Researcher: The target is carbonic anhydrase from Planctomycetia.

Target sequence: MPDTPDTAPTAPPDRSREPGQGLTKEEALHRLLEGHWRYLENSRLQRTVTAADRGLHAQGQYPFAALLGCADSRVAPELIFDQGQGDLFVVRVAGNIIGLSGLASLEYAVQNLGVRLIVVMGHENCGAVKAALDVHDAPGPIGYLLREIAPAVEVARTAPGPLLDRAVECNVKHTVNNILERSETLKKYVDDGQLRVVGIVYRLSSGDIEFHATAG

Starting minibinder: MSIKEKIREIIRSDKSPKEKVEELKKIKGVEVNEKGDFPSLFYAEKGFHYVELKYDDKTFIYPLS

Here is the predicted structure of the unmutated complex.
Amino acid sequence: MPDTPDTAPTAPPDRSREPGQGLTKEEALHRLLEGHWRYLENSRLQRTVTAADRGLHAQGQYPFAALLGCADSRVAPELIFDQGQGDLFVVRVAGNIIGLSGLASLEYAVQNLGVRLIVVMGHENCGAVKAALDVHDAPGPIGYLLREIAPAVEVARTAPGPLLDRAVECNVKHTVNNILERSETLKKYVDDGQLRVVGIVYRLSSGDIEFHATAG
Amino acid sequence: MSIKEKIREIIRSDKSPKEKVEELKKIKGVEVNEKGDFPSLFYAEKGFHYVELKYDDKTFIYPLS
Repeated sequence: MPDTPDTAPTAPPDRSREPGQGLTKEEALHRLLEGHWRYLENSRLQRTVTAADRGLHAQGQYPFAALLGCADSRVAPELIFDQGQGDLFVVRVAGNIIGLSGLASLEYAVQNLGVRLIVVMGHENCGAVKAALDVHDAPGPIGYLLREIAPAVEVARTAPGPLLDRAVECNVKHTVNNILERSETLKKYVDDGQLRVVGIVYRLSSGDIEFHATAG
Repeated sequence: MSIKEKIREIIRSDKSPKEKVEELKKIKGVEVNEKGDFPSLFYAEKGFHYVELKYDDKTFIYPLS
């Protein structure tokens, strides 16, 4: 069998079925930015989910990034970043706060799925943050939500500009800090240069994303 | 035309990444963050084409190509 050089270009390795799709924190961010640009320009990719796709999804997941976002019905991460089924590991909770189950989910994405980018996404006119401006506590599980947001609201009161906007921004920063304070595992990945955590605010009115925090 | 629309027109154009950065620097009220965590020219040399901008006391990152 001849060992002659193959003059035809070899196909690049298919990394779509590898942990984190083989992407570094920088490559993952770049892919999200490109997808968000397509969203802004109304040039989203045409996506279908075939029977073959469903078969592959049933065998495993290979997200390239994790996102902690608000549960708000207007803030669907796959749409905003123009990504397909299986591309993002998504945690959504009102007010994009980080509790134990969310933290465990993010650790799983990084440790077990090879994700190297976490995005904390707050958004313009967040109802949970707005509720926390008026009330810092309440009976039942919603009180936990308000208490988790309240420190960010207190910081926001000292900043110039519209209070709700500042509170949304501060809540994103606070959540990024909480992730790293509450997870020794994620903090180590960040300190070792493997993981990036970014905090952004999505503007409902324009579709823009604003960057407010970064670690790693 | 707003600062945001001026930026988007430059990003949308067919100019090179370097040319887009130079045009962005000319917009009054826009700072290109060359020393931040996402330096525009450094990432272009590493094969990533995006730019970090600050305006209205907020930071934005846009693709250059």

Modeller: All structures and outcomes here come from computational predictions, not measurements.

Researcher: Does the K58Q variant lose predicted affinity?

Modeller: Yes, a great deal. The binder's Lys58, on strand 3, forms salt bridges with the target's Glu169 and Glu210, despite nearby Arg166 and Arg203. With neutral glutamine, no reliable complex emerges, suggesting that the charge pairing matters.

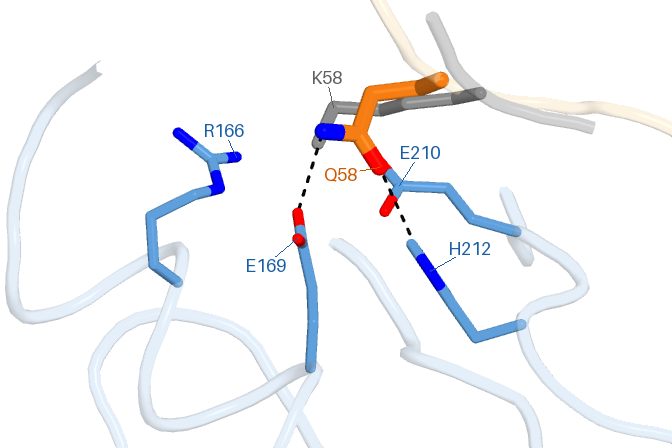
K58Q near target Arg166, Glu169 and Glu210, with the old side chain gray, the new one orange and target residues blue. Dashes in these pictures mark polar contacts in a single prediction; only those that persist from model to model count as bonds in the text.

Researcher: Would R8Q, in helix 1, be a step backward?

Modeller: Yes, predicted binding worsens. Arg8 lies against the target's Trp37 and Leu40, hydrogen-bonds to the Leu40 backbone and pairs with Glu41. Glutamine keeps no stable contact, perhaps because it is too short. The starting design remains the running best.

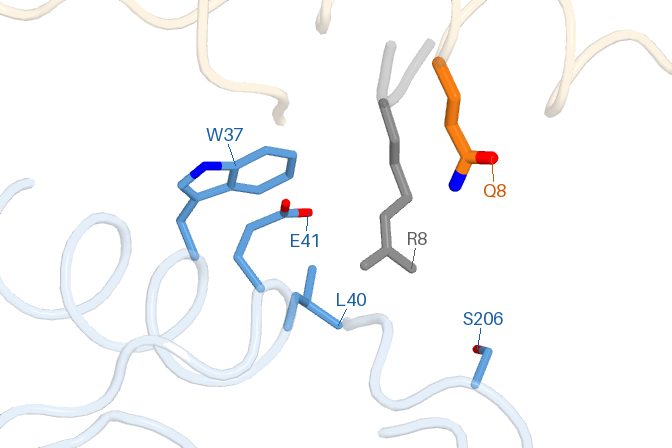
R8Q beside target Trp37, Leu40 and Glu41.

Researcher: What would you expect from F48Y?

Modeller: Expect stronger binding, so this becomes the running best. Either ring at this loop position rests on the target's Glu27 and His30, though a hydroxyl may suit those polar neighbours better. Elsewhere, the binder's Phe38 gains contact with target Val198, and Arg8 trades its bonds to Leu40 and Glu41 for a salt bridge with Asp208.

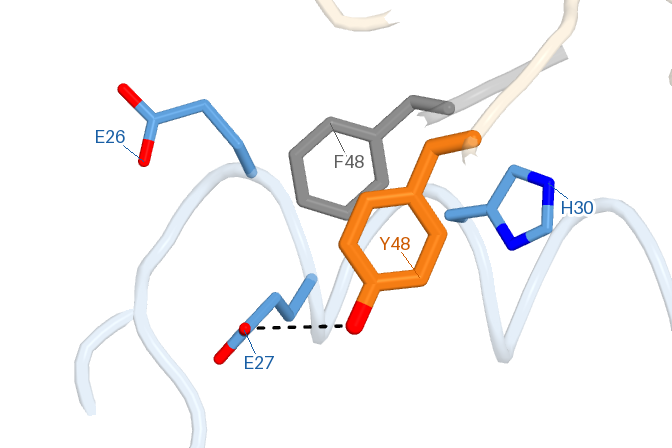
F48Y beside target Glu27 and His30.

Researcher: Relative to the running best, is I11L+F60L predicted to be tighter or looser?

Modeller: Much looser. In helix 1, Leu11 touches the target's Trp37 as isoleucine did. On strand 3, Phe60 covered target Ile209 and Glu210, whereas leucine reaches only Glu210. That lost packing may be responsible, but this design cannot separate the mutations.

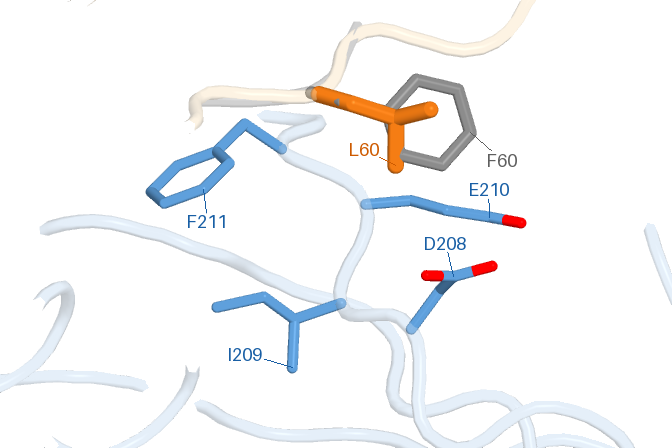
F60L beside target Ile209 and Glu210.

Researcher: Does I61L+S65N reduce the binder's modelled hold?

Modeller: No, the predicted hold becomes firmer, and both mutations join the running best. On strand 3, Leu61 keeps isoleucine's contacts with the target's Leu33 and Phe211 and adds Leu29. At the binder's tail, Ser65 only grazed target Glu34, while Asn65 hydrogen-bonds to His30. Arg8 also regains its original bonds. Either mutation, or both, could explain the gain.

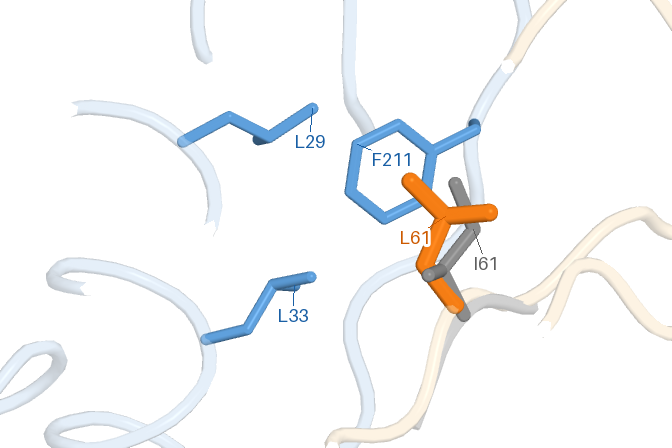
I61L among target Leu29, Leu33 and Phe211.

Researcher: Does I11L alone lose affinity?

Modeller: No, predicted affinity is preserved, though the mutation is not kept. Leucine still sits against the target's Trp37, and losing the Asn65 hydrogen bond has no evident cost. This points to F60L as the likelier problem in the earlier pair, although the background has since changed.

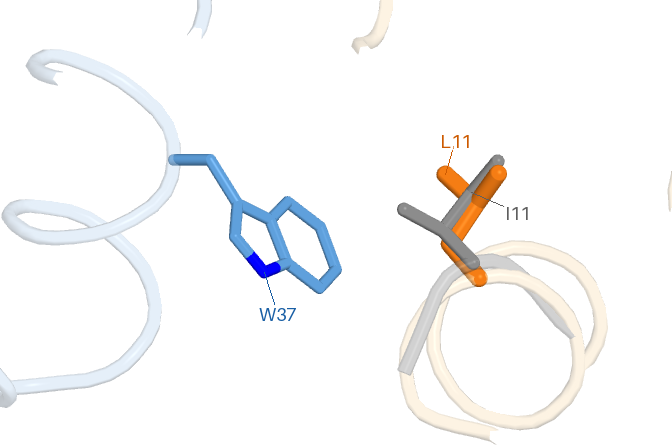
I11L against target Trp37.

Researcher: Would D37N be a step backward?

Modeller: No, the prediction is more like standing still. The binder's Asp37, in a loop, only brushes target Thr214, and asparagine makes no lasting contact. The negative charge seems dispensable.

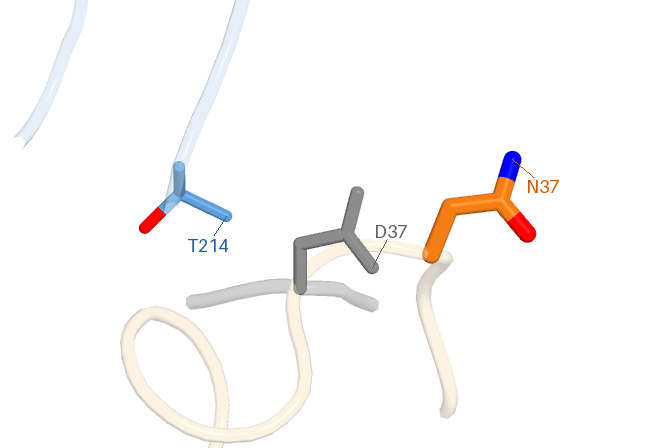
D37N near target Thr214.

Researcher: What would you expect from F60I?

Modeller: Expect weaker binding. Phenylalanine lies across the target's Ile209 and Glu210, while isoleucine scarcely reaches Ile209. The binder's Lys58 also loses its salt bridge to Glu169. As with leucine, a smaller aliphatic side chain seems a poor substitute for the broad ring.

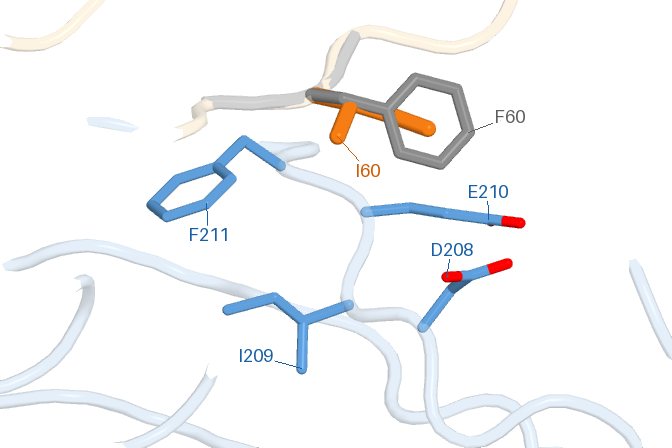
F60I beside target Ile209 and Glu210.

Researcher: Is K58W tighter or looser than the running best?

Modeller: Far looser in the prediction, with no dependable binding arrangement. Lysine paired with the target's Glu169 and lay along Glu210. Tryptophan offers bulk but, like glutamine, no positive charge, which is probably what this site needs.

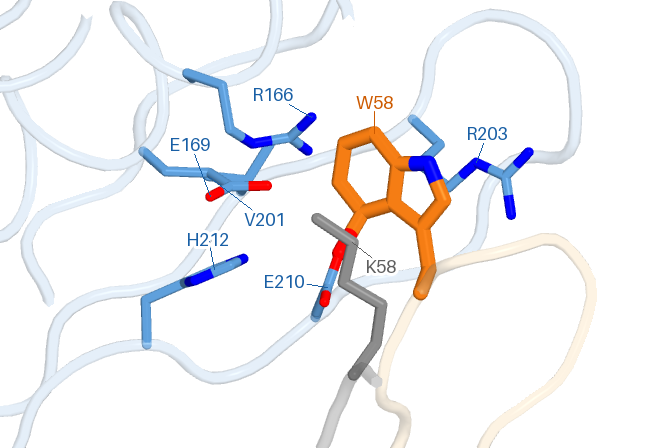
K58W near target Arg166, Glu169 and Glu210.

Researcher: Does L61K reduce the hold?

Modeller: Yes, the predicted hold is greatly reduced, and the binder cannot be placed with confidence. Leu61 nestles among the target's Leu29, Leu33 and Phe211. Lysine would bring a charge into that hydrophobic patch, probably at a steep cost in lost hydration.

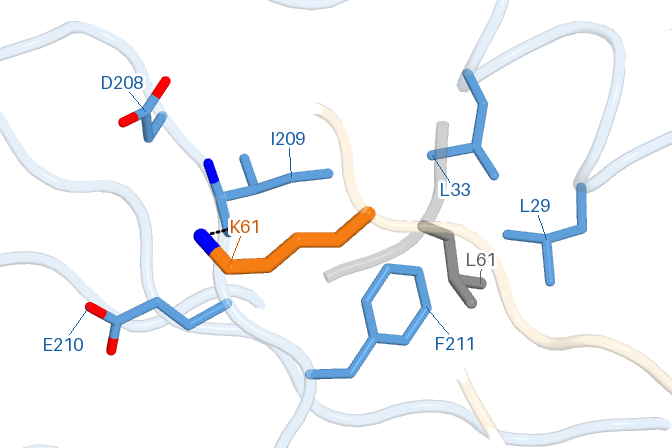
L61K near target Leu29, Leu33 and Phe211.

Researcher: Does the D37E variant lose affinity?

Modeller: No, computed affinity is about the same. Glutamate is longer than aspartate, yet it too only skims the target's Thr214, so the extra reach finds no new partner.

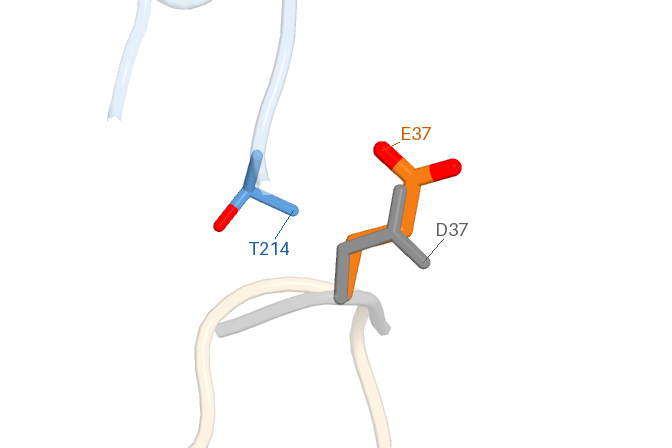
D37E near target Thr214.

Researcher: Would K4H be a step backward?

Modeller: Yes, modelled binding worsens. Lys4, in helix 1, forms a salt bridge with the target's Asp208. Histidine hydrogen-bonds to the same residue, but it is mostly uncharged at neutral pH and so probably attracts the carboxylate less.

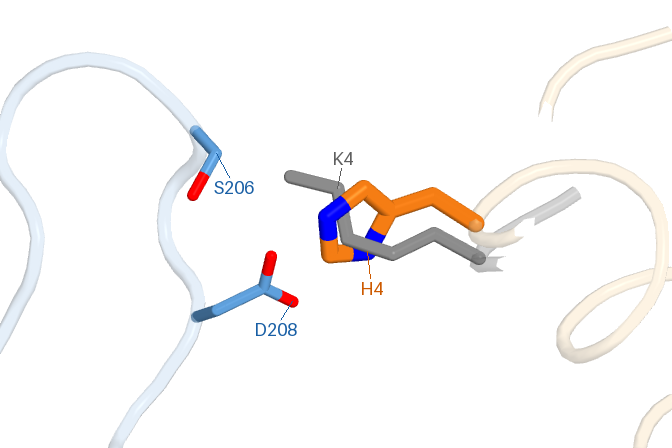
K4H beside target Ser206 and Asp208.

Researcher: What would you expect from Y50I?

Modeller: Expect roughly unchanged binding. On strand 2, isoleucine meets the target's Leu29, His30 and Leu33 just as tyrosine does, and the binder's Asn65 adds a backbone hydrogen bond to His30. Hydrophobic contact seems sufficient here, even without a ring. The running best keeps Tyr50.

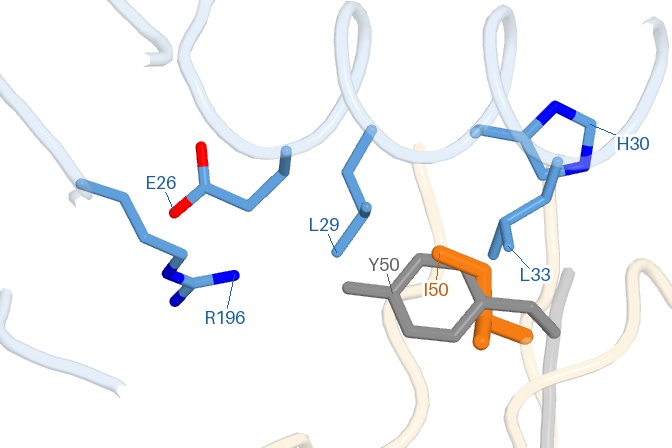
Y50I beside target Leu29, His30 and Leu33.

Researcher: Is F42M tighter or looser?

Modeller: Neither; predicted affinity matches the running best. This binder loop position makes no persistent contact with the target as phenylalanine or methionine, so there is little at the interface to change.

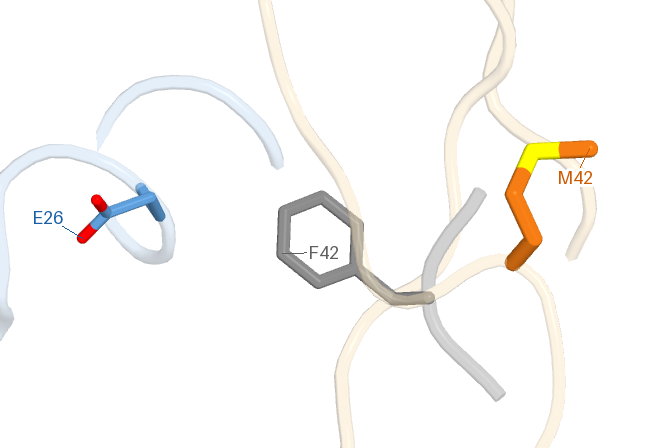
F42M with target Glu26.

Researcher: Does R12F reduce the hold?

Modeller: Yes, the computed hold is sharply reduced. Arg12, in helix 1, forms a salt bridge with the target's Glu41. Phenylalanine leans on Trp37 and Glu41 instead, and the binder's Arg8 loses its grip on Leu40. The new packing apparently cannot repay those losses.

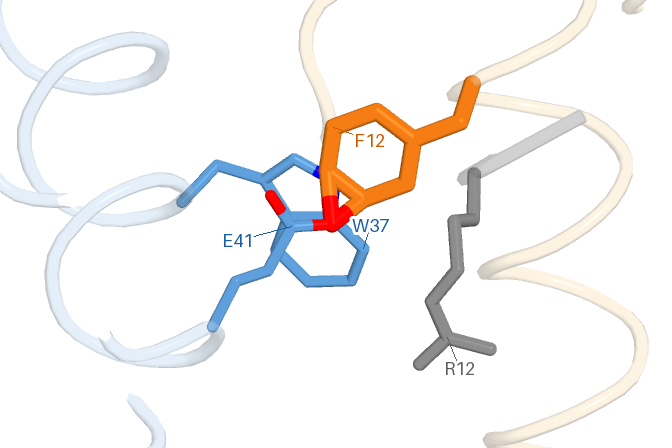
R12F beside target Trp37 and Glu41.

Researcher: Does the I11V variant lose affinity?

Modeller: No, predicted affinity is preserved. Valine is smaller but still reaches the target's Trp37. Together with leucine, it suggests this position accepts various aliphatic shapes. Ile11 stays.

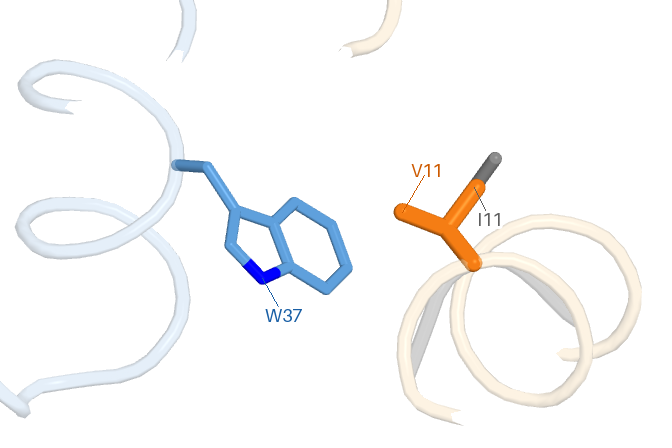
I11V against target Trp37.

Researcher: Would R8Y+D37S be a step backward?

Modeller: No, predicted binding stays level, and the running best stands. Tyr8 gives up arginine's bonds to the target's Glu41 and Leu40 backbone, but keeps the packing on Trp37 and Leu40 and hydrogen-bonds to Asp208. The binder's Phe60 and Tyr62 also engage Asp208, while Ser37, like aspartate, grazes Thr214. Given the glutamine result, reach and packing may matter more than charge at position 8, though the mutations came together.

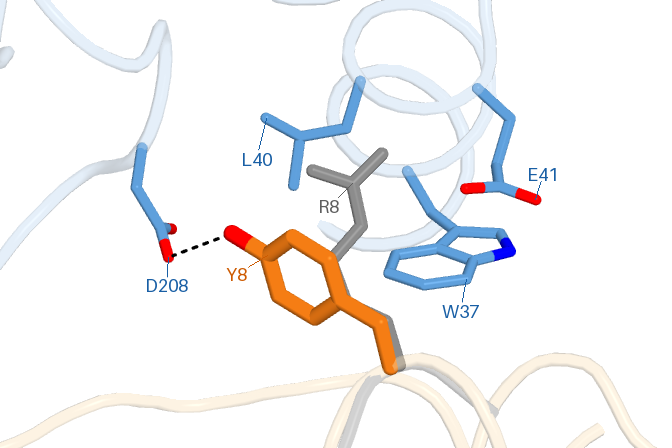
R8Y among target Trp37, Leu40, Glu41 and Asp208.

Researcher: What would you expect from P39G?

Modeller: Expect stronger binding, making this the running best. Pro39 just brushes the target's Arg196, and glycine makes only glancing contact with Arg196 and Glu26. However, the binder's neighbouring Phe38 gains a backbone hydrogen bond to Arg196. Removing proline's rigid ring may let the loop settle into that position.

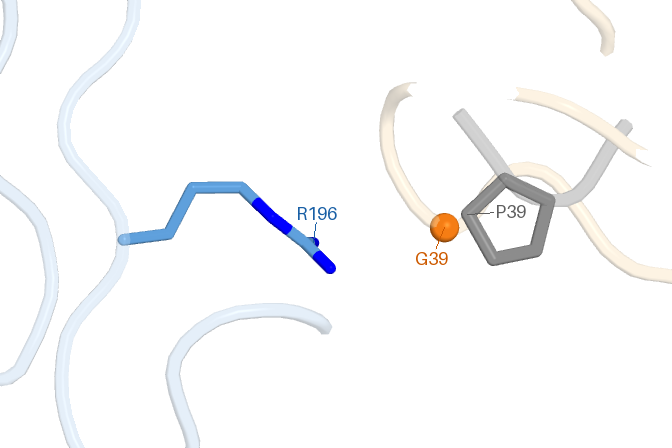
P39G near target Arg196.

Researcher: Which design is best overall?

Modeller: The one carrying P39G+F48Y+I61L+S65N. It is predicted to bind far better than the start, with a confidently modelled interface.

Final sequence: MSIKEKIREIIRSDKSPKEKVEELKKIKGVEVNEKGDFGSLFYAEKGYHYVELKYDDKTFLYPLN

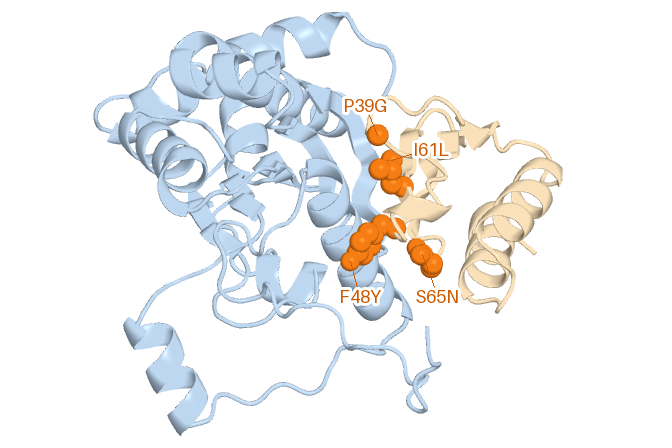
The final complex, with the target pale blue, the binder pale orange and side chains that differ from the start as orange spheres.

Researcher: What does this target want from a binder?

Modeller: The predictions favor an interface built around the binder's strand 3, where Thr59 pairs backbone to backbone with target Phe211. They favor lysine at 58 for the target's Glu169 and Glu210, phenylalanine at 60 over Ile209 and Glu210, and a hydrophobic residue such as leucine at 61 among Leu29, Leu33 and Phe211.

In helix 1, they favor positive charges at 4 and 12, facing target Asp208 and Glu41. Position 8 suits a large side chain that reaches Trp37 and Leu40, and position 11 an aliphatic one against Trp37.

Around the target's His30, they favor tyrosine at 48, hydrophobic contact at 50 and possibly asparagine at 65. Glycine at 39 appears to help the loop engage Arg196, while binder positions 37 and 42 tolerate the changes tried.

The predictions argue against removing the charge at 4, 12 or 58, putting glutamine at 8, swapping the ring at 60 for a smaller aliphatic side chain, or burying a charge at 61.